Engineer: What surface does this nanobody cover on its target, a serine protease from Tsukamurella?

Analyst: A patch of strands and loops that includes the N-terminus, several hydrophobic side chains, an acidic stretch and a polar loop. Every structure and binding outcome here is a computed prediction, with nothing measured.

Engineer: The target sequence is: MIVQPAGSAAMCQLGAILARGNGADQVRYAVVGKDCAAPVGTRIQDVDHKEDTLGTVAATVTGKDGAWSAVAVRLDDGAGFMLMSPPAVVRSGDDVGVHNTGETFRVSIDARGLLLLDGFSSPFGRSGASVFSTKGRLVGISAGTGSLAVPIAELIRTFAAMPGFDGVRLL

The starting nanobody is: QVQLQESGGGLVQAGGSLRLSCAASGSSLEPDSMGWYRQAPGKQRELVAVISLFRFRYADSVKGRFTISRDNAKNTVYLQMDSLRPEDTAVYYCNALLWDGILTNYWGQGTQVTVSS

Here is the predicted structure of the unmutated complex.
Amino acid sequence: MIVQPAGSAAMCQLGAILARGNGADQVRYAVVGKDCAAPVGTRIQDVDHKEDTLGTVAATVTGKDGAWSAVAVRLDDGAGFMLMSPPAVVRSGDDVGVHNTGETFRVSIDARGLLLLDGFSSPFGRSGASVFSTKGRLVGISAGTGSLAVPIAELIRTFAAMPGFDGVRLL
Amino acid sequence: QVQLQESGGGLVQAGGSLRLSCAASGSSLEPDSMGWYRQAPGKQRELVAVISLFRFRYADSVKGRFTISRDNAKNTVYLQMDSLRPEDTAVYYCNALLWDGILTNYWGQGTQVTVSS
């Protein structure tokens, strides 16, 4: 899903939805790509319907040693988002798809536990794309750097380590 | 050269149902979003429903009556229209948004929906 910070020409993808809390107290966060980096409080818009804001930048999420970054967007209450299938774990040698490519890529897992997608090239301004197993389950998001993708487990672990994000889970 | 093929329009009595479908072809790229717009005589084209990977939206006038769904493997979008009213009479257009370094909207030719009282 392509999104954009309000007042910016930058574009990125919304690749995952995380939640914290339960019932009426649930808070939802979109994970969007690093190309949408903006100050906390910036509105994030649907690129196709700019009048229809999705939420507000809450934080920048940075992986170990700066290997990847993404943006946490607190979603507006009552926003209609579809529930994703349970996440999948992939192994080296598995095939995955990246949203908007129409192609599959062979996975290798590096020493950091990050995904390298053989033959994938992250297009300019397209960080944060969902990565799916061949069965359509979410396995990660594209980092926006070369062929690198972030596994869902690493994304959740990194989010949960930040103040105010403890107990976050994939929605 | 993306092409959108609509089907499922026609004549129906008020309170009836129709199902529209639209298939995208001519590109290996997955559309970022697909949706439906409509245009009644003498009116401007309006959004009916749109679906992307994580989100769907409806015009207020169709909420609770229309349901959008998508088959990503086939690049096909569906609009289930229930409890149809005469004011739903319009030409319904399929739309797809593709991202390949440039955002491009593609449009179908339209399919007529006519709801008689």

Numbering runs sequentially along each chain, with no antibody scheme. Each step modifies the best design so far, the reference. What does the binder replacement D32N do?

Analyst: It makes binding more likely, by the model. In CDR1, D32 hydrogen-bonds to the backbone of target M1 and I2 and touches both. N32 keeps only the I2 contacts, while binder S33 gains a hydrogen bond to target D48. A neutral amide may be easier to bury here than a charge. N32 enters the reference.

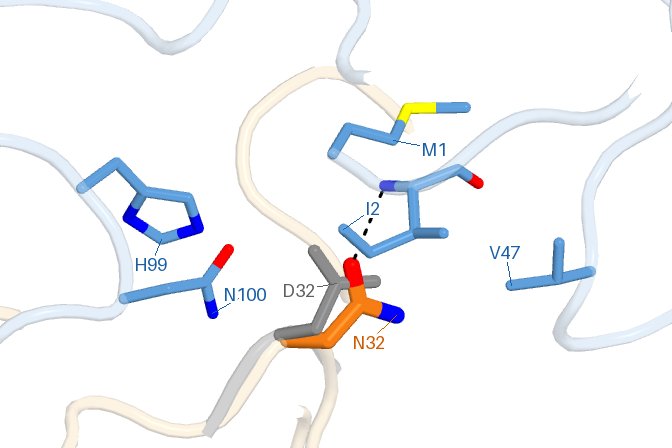
D32N, with the old side chain gray, the new one orange, and target residues including M1 and I2 blue. These views use one predicted model apiece and draw its polar contacts as dashes; only those that persist from model to model count as bonds in the text.

Engineer: What about L97I with G101I, in CDR3?

Analyst: The pair is far inferior by the score, and no reliable pose emerges. L97 rests against target D48, while G101 has no steady contact. Branched isoleucines could restrict the loop's shape, especially in place of glycine, but neither replacement is isolated.

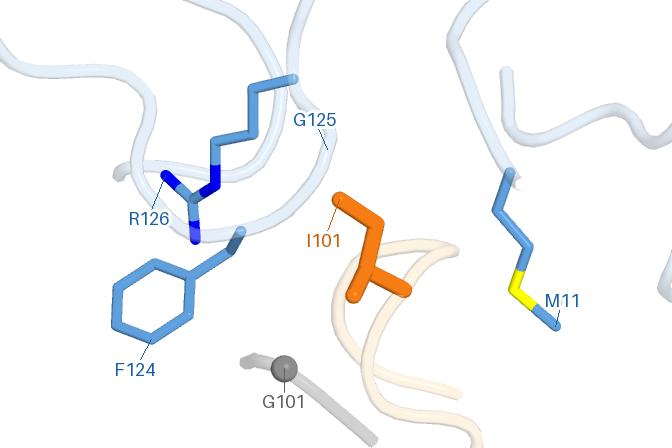
G101I, laid onto the earlier design's pose, near target M11, F124 and R126.

Engineer: And E30D with N105H?

Analyst: By the score, this one is superior. E30 in CDR1 contacts target N100 and G102. The shorter D30 still hydrogen-bonds to the N100 backbone and adds a bond to target H99. In CDR3, H105 bonds to target D48 where N105 had no steady partner, though binder S33 loses its bond there. Either new pairing could help, and both replacements are carried forward.

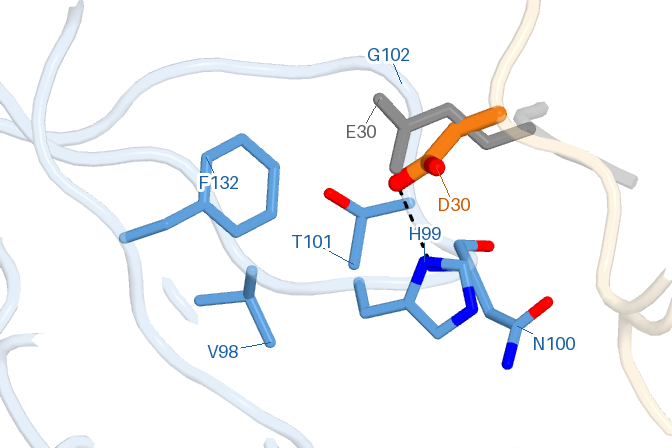
E30D beside target H99, N100, T101 and G102.

Engineer: Suppose CDR1 takes S28I, D30S and N32F.

Analyst: Binding becomes much less likely, by the model, which cannot place the nanobody with confidence. In the reference, these three residues hydrogen-bond to the target: S28 to G102, D30 to H99 and N100, and N32 to I2 and N100. Isoleucine and phenylalanine side chains cannot make such bonds, and serine has less reach, so the network may unravel.

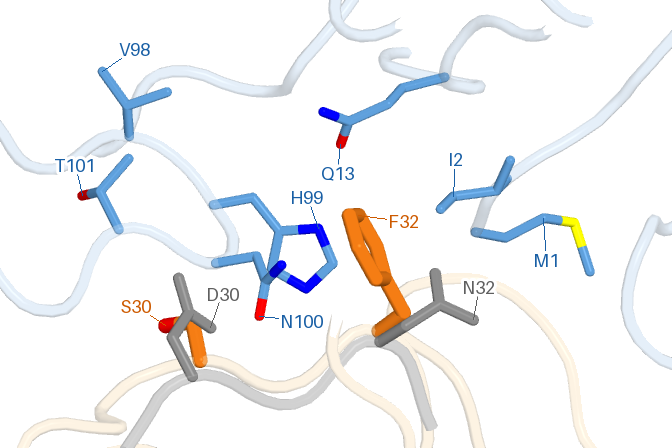
N32F and D30S near target M1, I2, H99 and N100.

Engineer: What does N32F do alone?

Analyst: It too is far inferior by the score, again without a dependable pose. This replacement alone is therefore enough for a large setback. Aspartate and asparagine both bond to the target's N-terminal backbone, whereas a bulky ring cannot and probably does not fit.

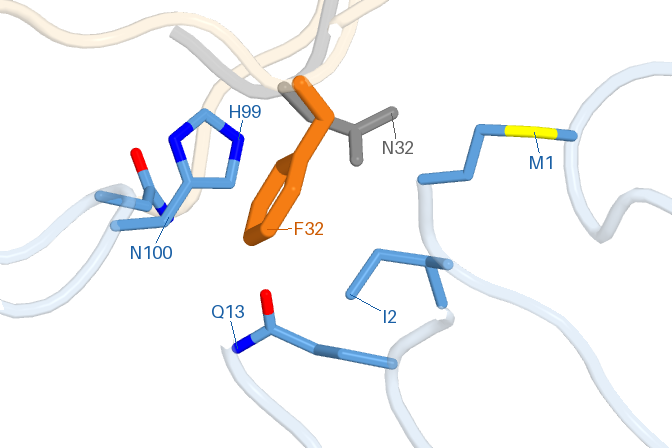
N32F among target M1, I2, Q13, H99 and N100.

Engineer: How do L53F and F56R fare in CDR2?

Analyst: The model rates them less likely to bind. F53 keeps leucine's contact with target H99 and adds M84. F56 lies against target G80 and M82, while R56 retains only M82. The larger ring or the new charge could be responsible.

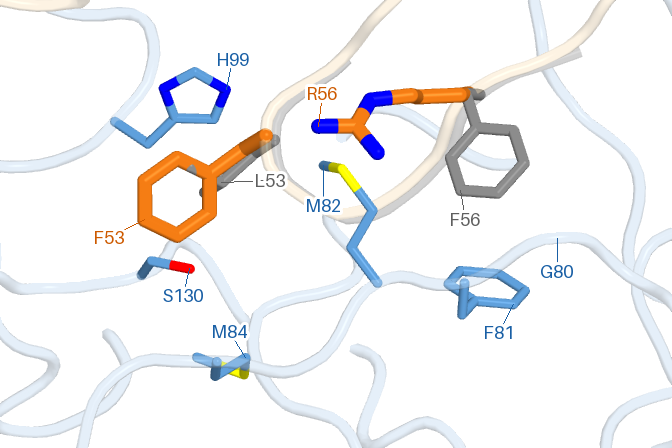
L53F and F56R with target G80, M82, M84 and H99.

Engineer: What about L53I, R55Y and R57Y together?

Analyst: That design is far inferior by the score and has no trustworthy pose. In the reference, L53 touches target H99, R55 forms a salt bridge with target D52, and R57 pairs with target E51 and D52. Losing both positive charges beside this acidic loop may be costly, or the rings may crowd it.

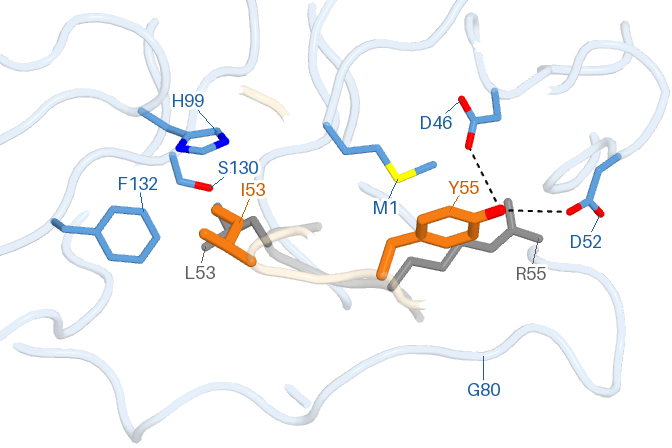
R55Y and L53I near target M1, D52, H99 and F132.

Engineer: And L53F by itself?

Analyst: It is inferior by the score. Leucine touches target H99, and phenylalanine reaches M84 and S130 as well, so extra contact is no guarantee of improvement. The ring may be too bulky for this spot.

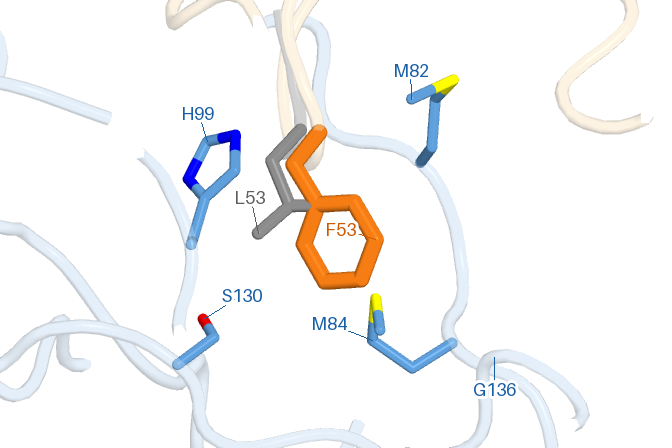
L53F beside target M84, H99 and S130.

Engineer: What happens with D30I and R57P?

Analyst: The modelled likelihood of binding falls sharply. I30 gives up aspartate's hydrogen bonds to target H99 and N100 and just touches G102. P57 loses arginine's salt bridges and has no steady contact, and proline could also distort the backbone. Polar contacts vanish at two sites, so the blame cannot be divided.

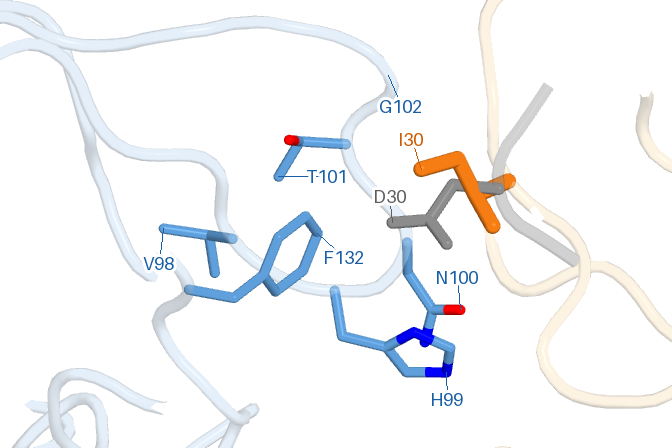
D30I against target H99, N100 and G102.

Engineer: How about S28N with D30Y?

Analyst: By the score, it is far inferior. S28 hydrogen-bonds to the backbone of target G102, which N28 only grazes. Y30 still touches target H99 and bonds to N100 through its backbone, but aspartate's side-chain bonds are gone. Small polar residues seem a better match for this loop.

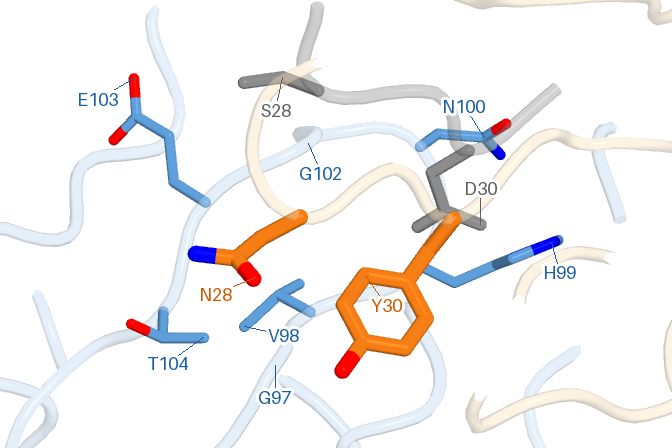
D30Y and S28N near target H99, N100, G102 and E103.

Engineer: And D30E with N32D?

Analyst: This is less likely to bind, by the model. It restores both starting residues while keeping binder H105. E30 bonds to target H99 but lacks D30's bond to the N100 backbone, and D32 bonds to target M1, I2 and H99. With so much bonding intact, the contacts do not fully explain the drop, though it agrees with the earlier preference for N32.

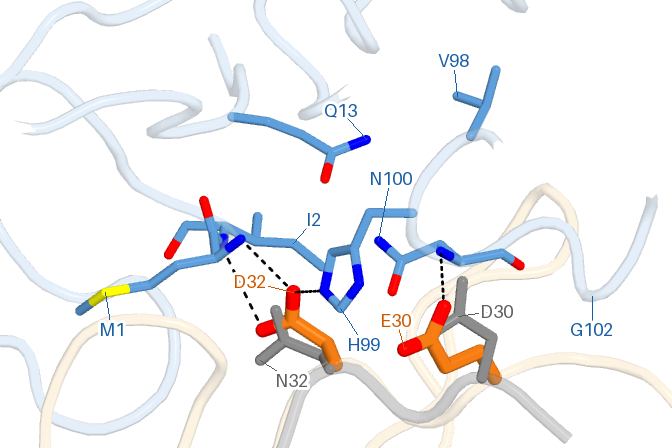
D30E and N32D with target M1, I2, H99 and N100.

Engineer: What comes of F56I, R57S and L97A?

Analyst: The score is about level, and the reference stays. I56 keeps target M82 but loses G80. S57 drops the salt bridges and only brushes target D52, and A97 scarcely reaches target D48. Binder N32 gains a bond to target N100, which may compensate. R57's salt bridges are evidently dispensable in this combination.

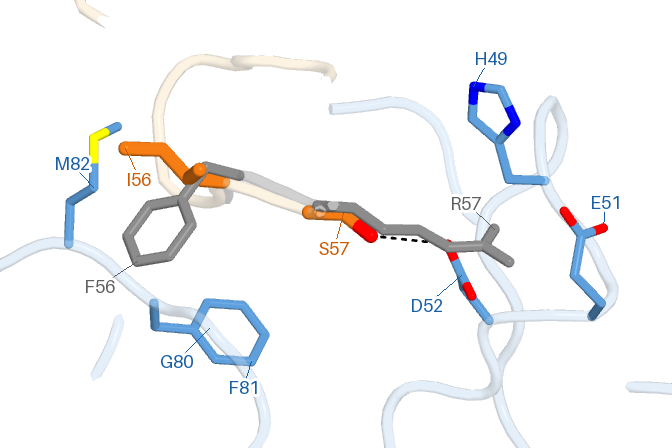
R57S and F56I near target E51, D52, G80 and M82.

Engineer: What about S52R, R55L and L97F?

Analyst: They are inferior by the score. Binder R52 keeps serine's contact with target M1 and adds salt bridges to target D46 and D52. L55 retains arginine's packing on target M1, L54 and F81 but loses its salt bridge. F97 touches target D48, as leucine does. Binder W99 and L103 lose contact with target I2 and V47, respectively, so the bulkier residues may disturb CDR3.

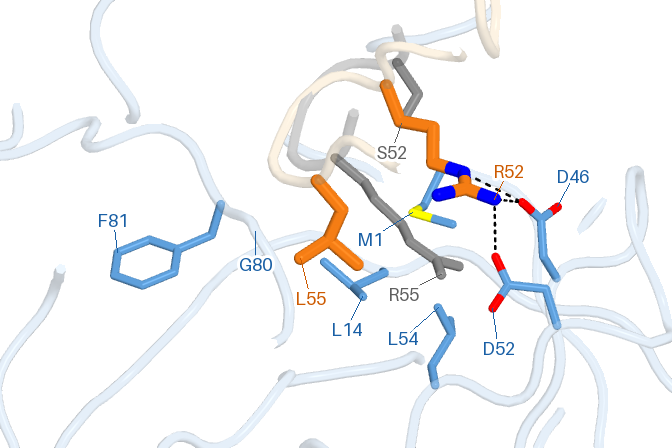
R55L and S52R among target M1, D46, D52, L54 and F81.

Engineer: And S52R with L97G and D100L?

Analyst: The model makes binding far less likely. R52 adds a salt bridge to target D46, but G97 loses leucine's contact with target D48. Binder position 100 has no steady contact before or after. Glycine may loosen CDR3, and leucine may leave a hydrophobic group exposed, though neither is isolated.

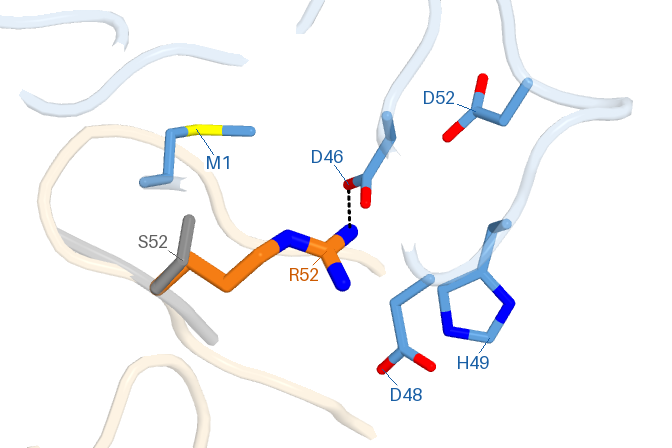
S52R near target M1, D46 and D52.

Engineer: What do L53I, F54M and R55Y give?

Analyst: A design that is superior by the score, and all three are kept. I53 touches target F132 as well as H99. M54 retains phenylalanine's contacts with target L14 through I17 and M84, and its backbone bond to M82, while trading M1 for L138. Flexible methionine may fit this hydrophobic pocket better. Y55 still rests on target M1 and L54 but loses F81 and the D52 salt bridge.

L53I and R55Y also appear in the much poorer design with R57Y. That casts suspicion on Y57, or on losing both arginines, unless M54 is what makes the pair acceptable.

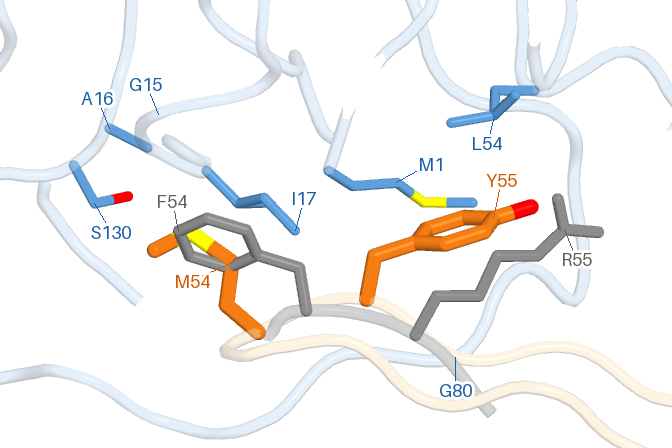
F54M and R55Y with target M1, G15, A16, I17 and L54.

Engineer: Which design is best overall?

Analyst: That one, carrying E30D, D32N, L53I, F54M, R55Y and N105H. By the model, it is far more likely to bind than the start, and its interface is confidently predicted.

Its sequence is: QVQLQESGGGLVQAGGSLRLSCAASGSSLDPNSMGWYRQAPGKQRELVAVISIMYFRYADSVKGRFTISRDNAKNTVYLQMDSLRPEDTAVYYCNALLWDGILTHYWGQGTQVTVSS

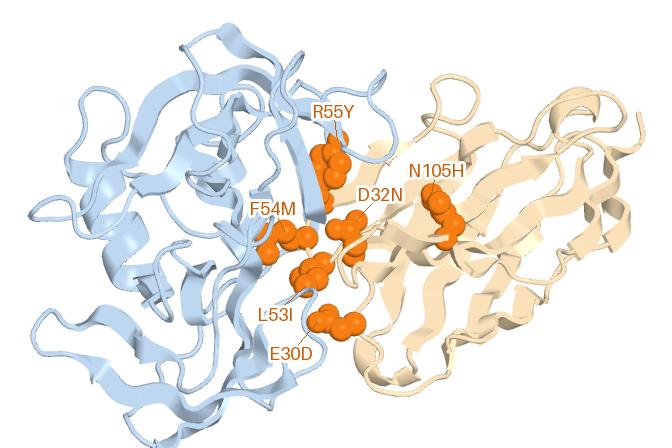
The final complex, with the target pale blue, the binder pale orange, and side chains that differ from the start as orange spheres.

Engineer: So what does this target want from a binder?

Analyst: The predictions favor a hydrophobic CDR2 flanked by polar contacts. Binder M54 fills the pocket around target L14 through I17, with aliphatic I53 against target H99 and F132, Y55 on M1 and L54, and F56 on M82. In CDR1, they favor small polar S28, D30 and N32 facing the target's N-terminus and its H99 to G102 loop. On the acidic side, binder R57 pairs with target D46 and D52, and H105 with D48, though R57 can be replaced in at least one combination.

They disfavor phenylalanine at binder positions 32 and 53, each tested alone. With less certainty, since these come in combinations, they also argue against bulky residues at 30, arginine at 52, proline or tyrosine at 57, and adding or removing glycine in CDR3.